# Side-chain preferences at a minibinder's interface with a LytR/AlgR family regulator

A tyrosine projects from one of the target's helices, and the binder's first strand, the following loop and its third helix all gather around it. The target is a LytR/AlgR family response regulator transcription factor from Ruminococcus, and the binder is a 69-residue miniprotein. All structures and binding outcomes described here come from computation, and none has been measured.

Target sequence: MIKVALVDDNPQVCTQLEKALAASAVKRGVNVDTAVYYSGESFCSSLDRGRNFDLLFMDIELEELNGIDAVDLVRNKYGNERMRIVFISAKAEYAGRLFEHDVMNFLVKPFTDEAVDEVLAKYVRVYHRDRSRFSFKFKQSVHQVDSEDIMYFESEKRVVHLVTERDSYKFYDTLENVMNRLDDDRFCKVHQSYVVNLLYVKSYQADHLTLKNGKTIPVSRANREALAEKQLSFYFGGEKVEINEE

Starting binder: QEYTFPDEKLNSSQFSRAVQKAMRKVLLGILNGDEDYVESVVEENSSSDSPHSRQFRRSLKELGYKGSR

Co-folded model of the target and the binder:
Amino acid sequence: MIKVALVDDNPQVCTQLEKALAASAVKRGVNVDTAVYYSGESFCSSLDRGRNFDLLFMDIELEELNGIDAVDLVRNKYGNERMRIVFISAKAEYAGRLFEHDVMNFLVKPFTDEAVDEVLAKYVRVYHRDRSRFSFKFKQSVHQVDSEDIMYFESEKRVVHLVTERDSYKFYDTLENVMNRLDDDRFCKVHQSYVVNLLYVKSYQADHLTLKNGKTIPVSRANREALAEKQLSFYFGGEKVEINEE
Amino acid sequence: QEYTFPDEKLNSSQFSRAVQKAMRKVLLGILNGDEDYVESVVEENSSSDSPHSRQFRRSLKELGYKGSR
């Protein structure tokens, strides 16, 4: 259940957004529970009463409590660093000021159902990942491991080693086929012999990366650019958008 | 040089694609072992009071970049 708050003083915008989220939730196979607030103050009052939300859509241009100030209140007064925040505005130029705040995305009014669906899809992919599992054959049995628990895959000849914090498994496959079967976009091929879960990367150095368990994994020259792009795209909310002003 | 990511997902409000692109250059420069390139990208993107430079500096701090030495 994804708990969503919608904050906009225009009831028609709230209705459109609620409908678009419901349609997107059905399409994405997730459940959403929406609560609508027509002011920043009423939203903050709900937080005072102990309401808890995973995802917030907030109009920047609220009359009495500015949407930006309400977001700062969420982070500072309520200490909530886990809530993902999406700003809504009729003015696209405000997008350049969102880097001053901890937000996931920006919606320009008027928005389409597709734009809302892309936001929910990003949230599900990056932050709501409780169903990603990887299946493999071992000793004539099918096994499943939560992809979240997999630190990396290593190939050795025709054998792939799947390594978690506690256990190691091996099976016959290729890293190419493993990548195609992974239902989790947090994995990256970094070397001809390694596929790494970006959740477990601690640091990057010249020619290699270090996992949180201290293991070093080589990064081939051919994979460096794709790795850098994917790591930072994942970190900044996972949305890939072409930059045209180069 | 070392570029360290936090243990949890960074939920930074890095909305500017130009800042994100500059940060990608930093990480790529680290992977290539090109310390002079990394320092030049950092200086180019952090040496003013522009909104871009302020956000770039914030992003570097939030992602644990410690600079040369």
């Amino acid at each position: 259940m994804i708990k969503v708050a919608l904050v906009d003083d225009n009831p028609q915008v709230c209705t459109q957004l609620e409908k678009a989220l419901a349609a997107s939730a059905v399409k994405r196979g997730v459940n959403v529970d929406t609560a609508v607030y027509y002011s920043g103050e009423s939203f903050c009052s709900s937080l005072d009463r102990g309401r808890n939300f995973d995802l917030l859509f907030m109009d920047i241009e609220l009359e009495e409590l500015n949407g930006i100030d309400a977001v700062d209140l969420v982070r500072n007064k309520y200490g909530n660093e886990r809530m993902r925040i999406v700003f809504i505005s009729a003015k696209a130029e405000y997008a350049g000021r969102l880097f001053e705040h901890d937000v996931m995305n920006f919606l320009v009014k008027p928005f389409t159902d597709e734009a809302v669906d892309e936001v929910l899809a990003k949230y599900v992919r990056v932050y709501h990942r409780d169903r990603s599992r990887f299946s493999f054959k071992f000793k004539q049995s099918v096994h499943q491991v939560d992809s979240e628990d997999i630190m990396y895959f290593e190939s050795e000849k025709r054998v792939v080693h799947l390594v978690t914090e506690r256990d190691s498994y091996k099976f016959y496959d290729t890293l190419e086929n493993v990548m195609n079967r992974l239902d989790d976009d947090r994995f990256c091929k970094v070397h001809q012999s390694y596929v790494v879960n970006l959740l477990y990367v601690k640091s990057y150095q010249a020619d290699h990366l270090t996992l949180k368990n201290g293991k070093t994994i080589p990064v081939s020259r051919a994979n460096r650019e794709a790795l850098a792009e994917k790591q930072l795209s994942f970190y900044f909310g996972g949305e890939k958008v072409e930059i045209n002003e180069e | 040089q070392e570029y360290t990511f936090p243990d949890e997902k960074l939920n930074s409000s890095q909305f500017s694609r130009a800042v994100q692109k500059a940060m990608r250059k930093v990480l790529l420069g680290i992977l290539n072992g090109d310390e002079d390139y990394v320092e030049s990208v950092v200086e180019e993107n952090s040496s003013s009071d522009s909104p871009h430079s302020r956000q770039f500096r914030r992003s570097l701090k939030e992602l644990g970049y410690k600079g040369s030495r």

That tyrosine is the target's Tyr235, part of a hydrophobic surface with Leu232 and Phe236. Nearby, the binder's strand pairs with the backbone of target Lys202 and Tyr204, while the end of its first helix meets Ala206, Asp207 and Arg224. Below, residues numbered up to 69 belong to the binder and higher numbers to the target. Each step alters the baseline, the best design so far, and is compared with it.

## The third helix and the end of the first

Step 1 makes the change Arg58→Trp in the third helix, where the arginine has no lasting contact with the target. Predicted binding stays about the same, and the change is set aside. The tryptophan reaches target Phe99 and Tyr235, but the binder shifts and loses its strand pairing, so gain and loss may cancel.

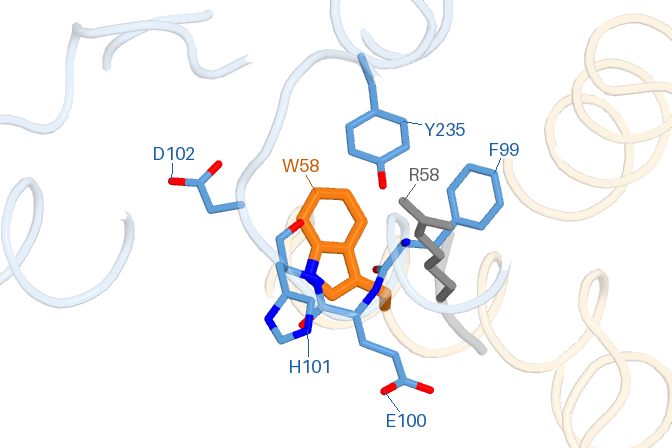
Arg58→Trp near target Phe99 and Tyr235, with the old binder overlaid on the new pose, the old side chain gray, the new one orange and target residues blue. The close-ups each come from a single predicted structure, whose polar contacts are dashed; the discussion ignores those that don't recur across predictions.

Step 2 combines Gln20→Ser in the first helix with Gln55→Tyr and Arg58→Glu in the third. Of the original residues, only Gln20 steadily touches the target, at Phe236. The variant is predicted to bind about as well as the baseline, which stands. In a shifted pose, Ser20 still meets Phe236, Tyr55 only grazes it and Glu58 finds no partner, so little seems to be added.

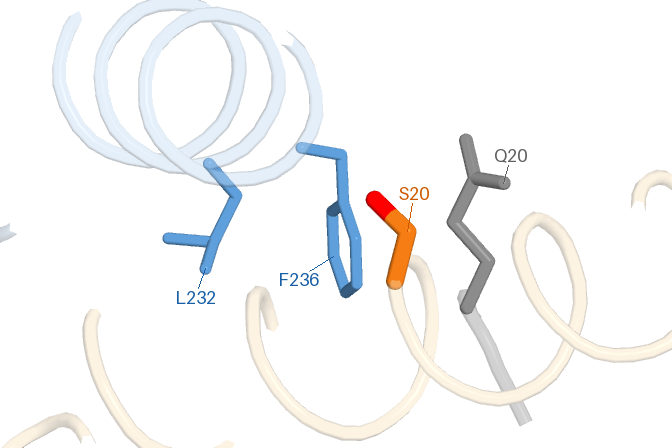
Gln20→Ser beside target Leu232 and Phe236.

Step 3 brings together Phe15→Gln, Leu31→His and Asn32→Asp. Loop residue Phe15 has no regular partner. At the end of the first helix, Leu31 lies against target Tyr204, Val219 and Arg224 and shares a backbone hydrogen bond with Asp207, while Asn32 hydrogen-bonds to Arg224. This design is predicted to bind far worse and is dropped. It cannot be placed reliably on the target. A polar ring in leucine's largely nonpolar seat is a plausible cause, though the changes are not separated.

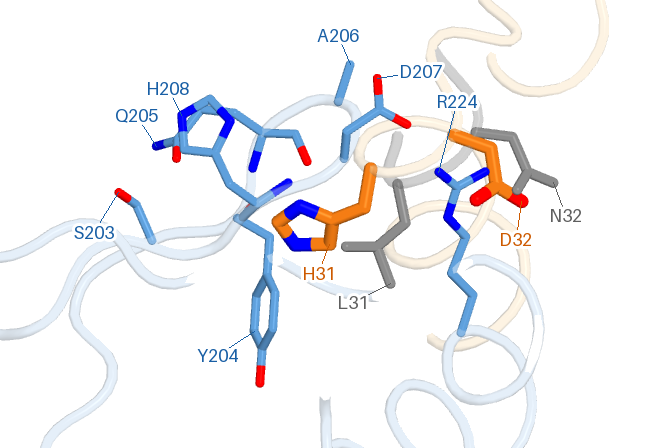
Leu31→His and Asn32→Asp, overlaid on the earlier pose, with target Tyr204, Asp207 and Arg224.

In step 4, Arg54→Met replaces another third-helix residue without a steady target contact. The prediction hardly moves, and the baseline keeps its arginine. Methionine is equally unengaged, which suggests a peripheral position, although the pose shifts and binder Leu10 leaves Tyr235.

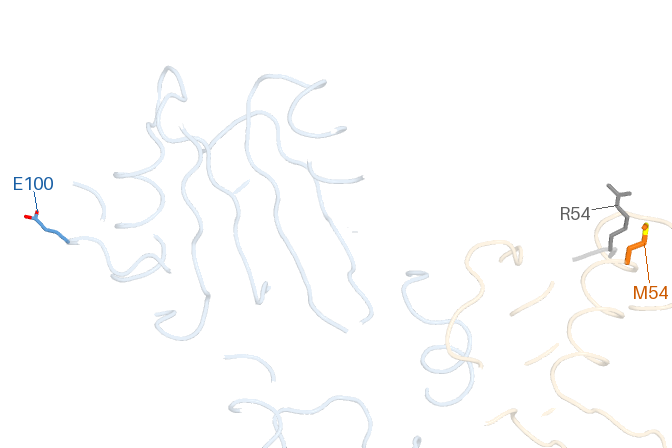
Arg54→Met with target Glu100.

Ile30→Tyr, in step 5, alters a first-helix residue that rests on target Tyr204 and Gln205 and bonds backbone to backbone with Ala206. The tyrosine variant is predicted to bind worse, so isoleucine stays. The backbone bond survives, but the side-chain packing disappears, as does the contact of binder Arg24 with Ala228. The long aromatic side chain probably fits this surface less well than a compact, branched one.

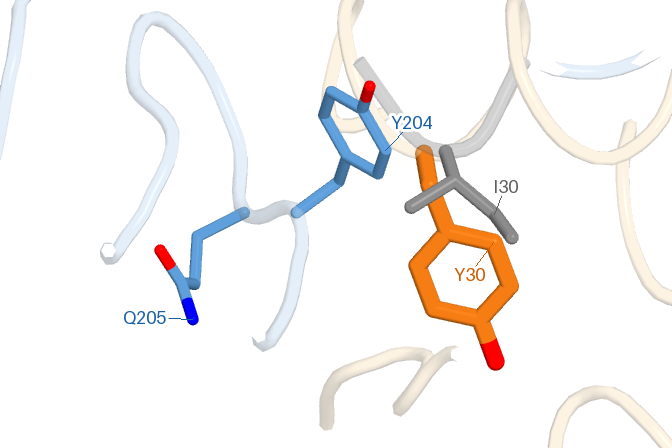
Ile30→Tyr beside target Tyr204 and Gln205.

Step 6 joins Lys9→Gln, Leu28→Val and Leu31→Ile. Loop residue Lys9 brushes target Phe234 and Tyr235, Leu28 in the first helix leans on Arg224 and Glu225, and Leu31 sits among Tyr204, Val219 and Arg224. Predicted binding is far worse, and the set is discarded. With no dependable pose, contacts cannot explain the loss. One possibility is that position 31 is sensitive to shape, since isoleucine is hydrophobic like leucine but branches closer to the backbone.

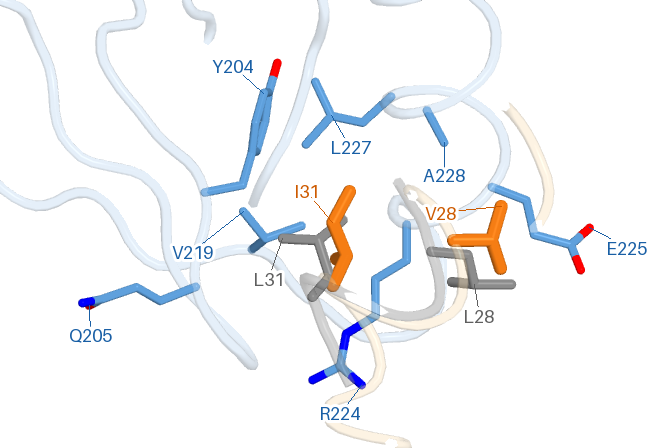
Leu31→Ile and Leu28→Val among target Tyr204, Val219, Arg224 and Glu225.

Step 7 introduces Ser13→Lys, Leu27→Asn and Asn32→Gln. Ser13, in the loop, has no steady partner, whereas Leu27 in the first helix contacts target Tyr204, Ala228 and Gln231, and Asn32 bonds to Arg224. The result is predicted to bind far worse, leaving the baseline in place. Again no trustworthy pose emerges. Burying a polar amide in place of Leu27 could be costly, but the other changes may contribute.

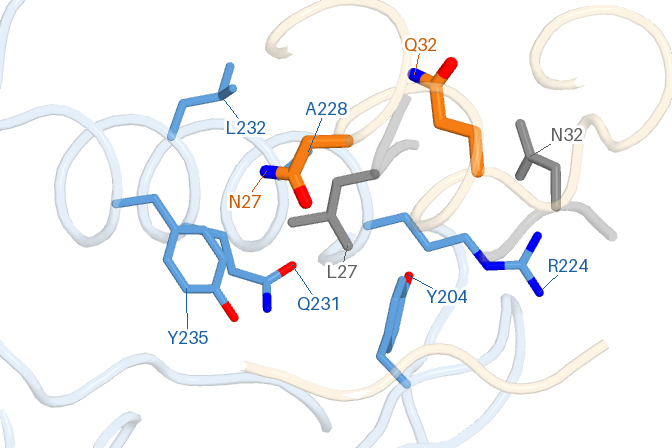
Leu27→Asn and Asn32→Gln with target Tyr204, Arg224, Ala228 and Gln231.

## The loop beside Tyr235 and Phe236

Step 8 tests Lys9→Leu, where the lysine lightly touches target Phe234 and Tyr235. Binding is predicted to be much the same, and the change is not kept. Leucine makes no lasting contact, and binder Pro6 and Leu63 leave Tyr235 as the pose shifts. Extra hydrophobicity here appears to offer little.

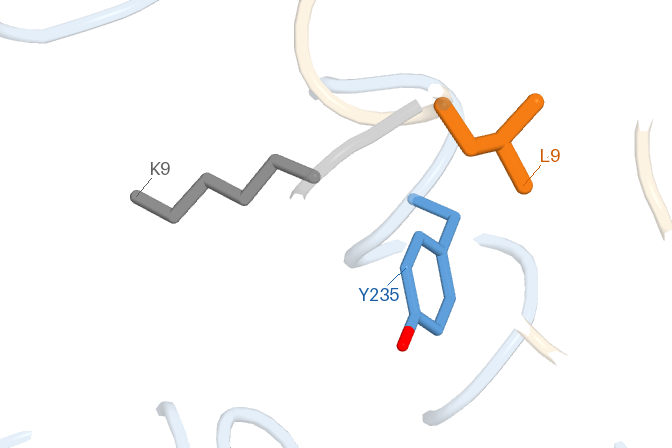
Lys9→Leu near target Tyr235.

Further along the loop, step 9 applies Phe15→Val to a residue with no consistent target contact. This variant is predicted to bind better and becomes the baseline. The binder repositions, and Val15 settles against target Phe236. The smaller side chain may let the loop approach a surface that phenylalanine does not use.

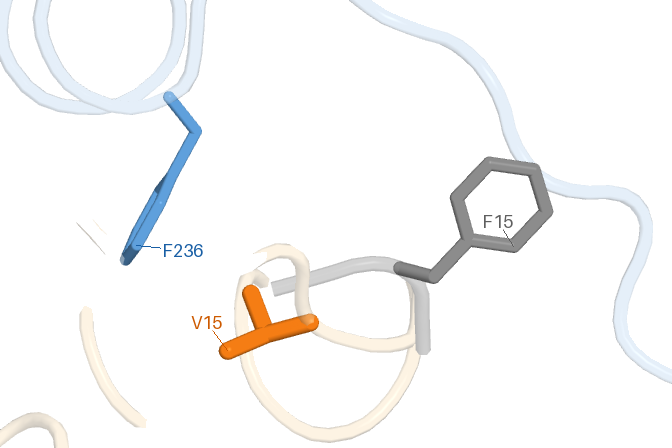
Phe15→Val beside target Phe236.

## The first helix, the strand and their flanks

Step 10 makes Leu28→Val alone, replacing the leucine that lies on target Arg224 and Glu225. The design is predicted to bind better, and Val28 joins Val15 in the baseline. Valine retains only the Glu225 contact. In the shifted pose, binder Glu2 hydrogen-bonds to Gln205 and the Leu31 backbone to Arg224, while Leu27 leaves Gln231. The benefit may therefore come from how the whole binder sits. The result also points toward Leu31→Ile as the liability in step 6, although the background differs and Lys9→Gln is not excluded.

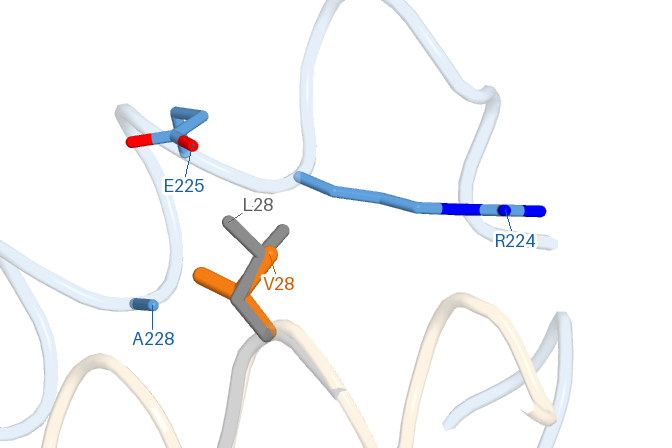
Leu28→Val with target Arg224, Glu225 and Ala228.

Step 11 comprises Phe5→Tyr, Ser13→Ala and Arg24→Lys. Strand residue Phe5 nestles among target Tyr204, Gln231, Leu232 and Tyr235, its backbone paired with Lys202. Ser13 now skims Phe236, and Arg24 in the first helix touches Ala228 and forms a salt bridge with Glu229. The combination is predicted to bind far worse and is rejected. Lys24 makes salt bridges with Glu225 and Glu229 and touches Leu232, but Tyr5 and Ala13 are disengaged, and the shifted binder loses the backbone bond from Tyr3 to Tyr204. The added hydroxyl at position 5 is the likeliest culprit, perhaps lacking room or a polar partner.

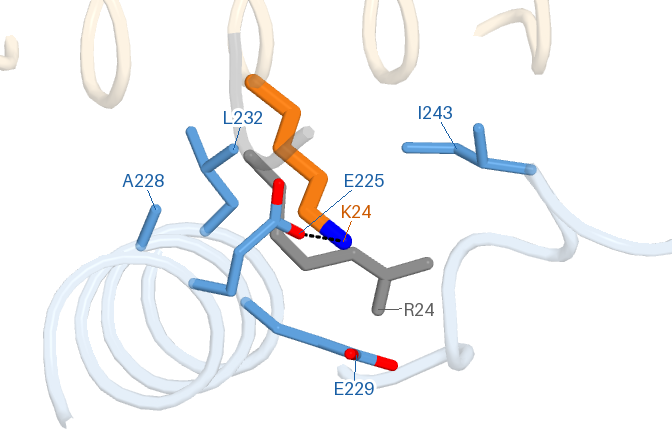
Arg24→Lys among target Glu225, Glu229 and Leu232.

In step 12, Arg17→Lys in the first helix accompanies Gln55→Met and Glu62→Asp in the third. Arg17 contacts target Glu242, Gln55 has no steady partner, and Glu62 just reaches Tyr235. Predicted binding is worse, so none is retained. The pose shifts and Asp62 hydrogen-bonds to Tyr235, but Lys17 and Met55 hold no contact and Glu2 loses its bond to Gln205. Lysine may be a poor substitute for arginine's longer reach toward the target's acidic tail.

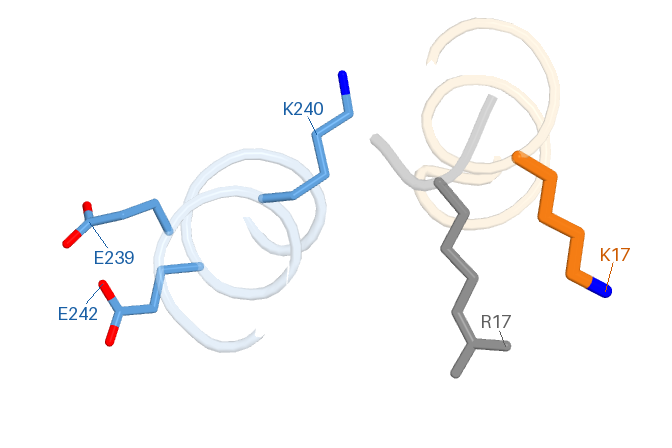
Arg17→Lys near target Glu239, Lys240 and Glu242.

Step 13 makes Tyr3→Met, Asn11→Pro and Arg24→Ala. Tyr3 pairs through its backbone with target Tyr204, loop residue Asn11 lacks a regular contact, and Arg24 meets Ala228 and Glu229. The variant is predicted to bind better, and all three changes enter the baseline. Met3 preserves the strand pairing, Pro11 lies against Tyr235 and Phe236, and Ala24 touches Ile243. Binder Asp7 gains a salt bridge with Lys212, and Arg17 gains one with Glu245 while touching Val241, though Glu2 loses its bond to Gln205. Proline may suit the aromatic rings and alanine may make room for the tail, but neither can be credited alone.

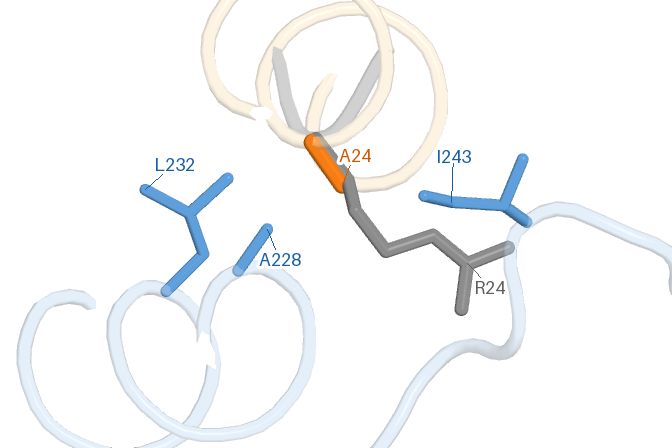
Arg24→Ala with target Ala228, Leu232 and Ile243.

Step 14 returns to the strand with Phe5→Glu, replacing the ring that sits among target Tyr204, Gln231, Leu232 and Tyr235. This design is predicted to bind far worse, and phenylalanine remains. Glu5 makes no stable contact, the binder moves, and both Glu2 and Met3 lose their hold on the target's strand. Charge is probably too costly to bury here. Together with step 11, this suggests that a nonpolar ring anchors the strand.

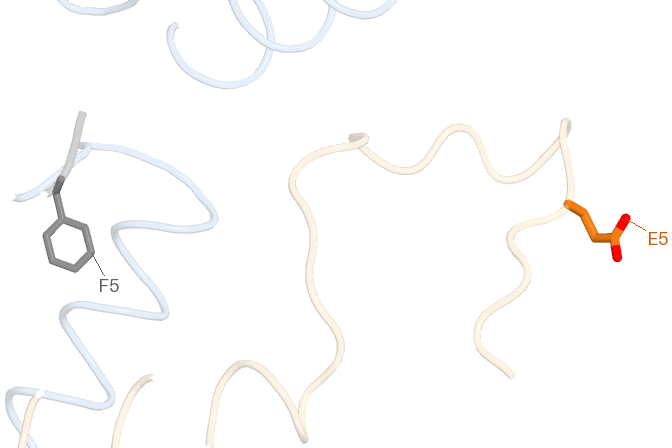
Phe5→Glu, with the old binder overlaid on the new pose.

Val28→Leu, in step 15, restores the starting residue where valine now touches target Ile243. Predicted binding is essentially unchanged, so the baseline keeps valine. Leucine contacts Arg224 and Glu225 as well as Ile243, to no evident benefit. Valine's earlier advantage thus seems to depend on the surrounding sequence and pose.

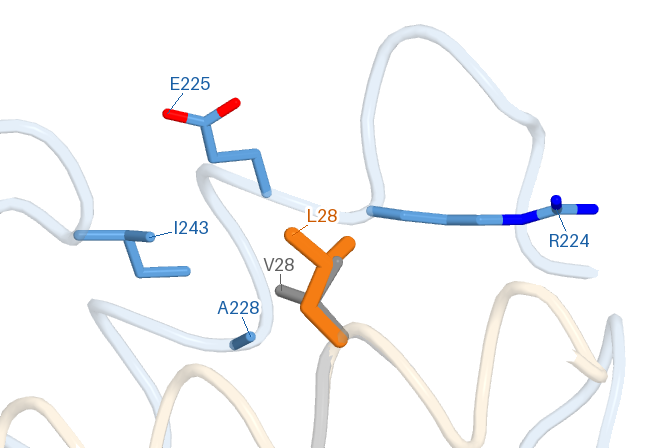
Val28→Leu beside target Arg224, Glu225 and Ile243.

Step 16 combines Asp7→Thr in the loop with Ser59→Ala and Leu63→Tyr in the third helix. Asp7 forms the salt bridge with target Lys212, Ser59 touches Phe236, and Leu63 rests on Tyr235. The variant is predicted to bind worse and is not adopted. Thr7 hydrogen-bonds to Lys212, Ala59 loses contact, and Tyr63 spans Tyr235 and Phe236. Although binder Pro6 and Leu10 also gain contacts, losing the charge pair and the Ser59 contact may outweigh them.

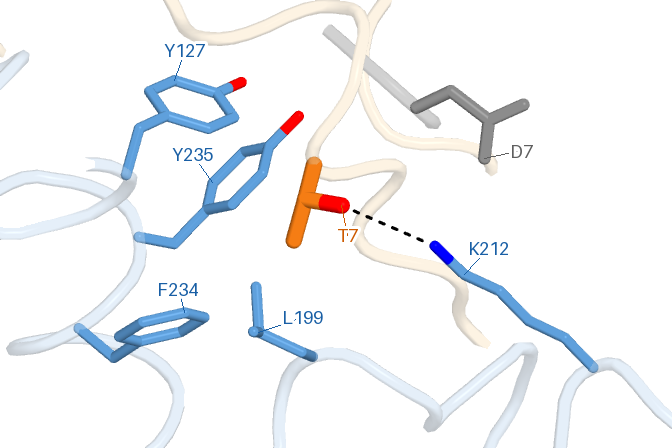
Asp7→Thr near target Lys212, Phe234 and Tyr235.

## The interface as a whole

The best design is that of step 13, carrying Tyr3→Met, Asn11→Pro, Phe15→Val, Arg24→Ala and Leu28→Val. It is predicted to bind far better than the start, and its interface is modelled with confidence.

Final binder: QEMTFPDEKLPSSQVSRAVQKAMAKVLVGILNGDEDYVESVVEENSSSDSPHSRQFRRSLKELGYKGSR

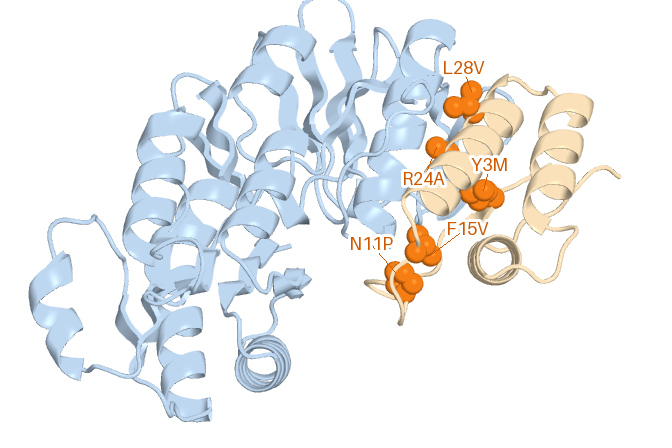
The final complex, with the target pale blue, the binder pale orange and side chains that differ from the start as orange spheres.

The predictions favor a binder that pairs its strand with target Lys202 and Tyr204 and surrounds Tyr204 with nonpolar side chains: phenylalanine at position 5 and leucines at 27 and 31. Beside them, Ile30 is preferred to tyrosine, and Asn32 supplies a hydrogen bond to Arg224. Compact residues, Pro11 and Val15, suit the target's Tyr235 and Phe236, while Ala24 and either valine or leucine at 28 accommodate Ile243. At the rim, the favored design matches charges, with Asp7 facing Lys212 and Arg17 facing Glu239 and Glu245.

The predictions most clearly disfavor a negative charge at position 5. On the weaker evidence of combined changes, they also argue against tyrosine there, polar residues at 27 or 31, isoleucine at 31, and replacing Asp7 or Arg17. Adding hydrophobic side chains at 9, 54 or 58 brings no predicted gain.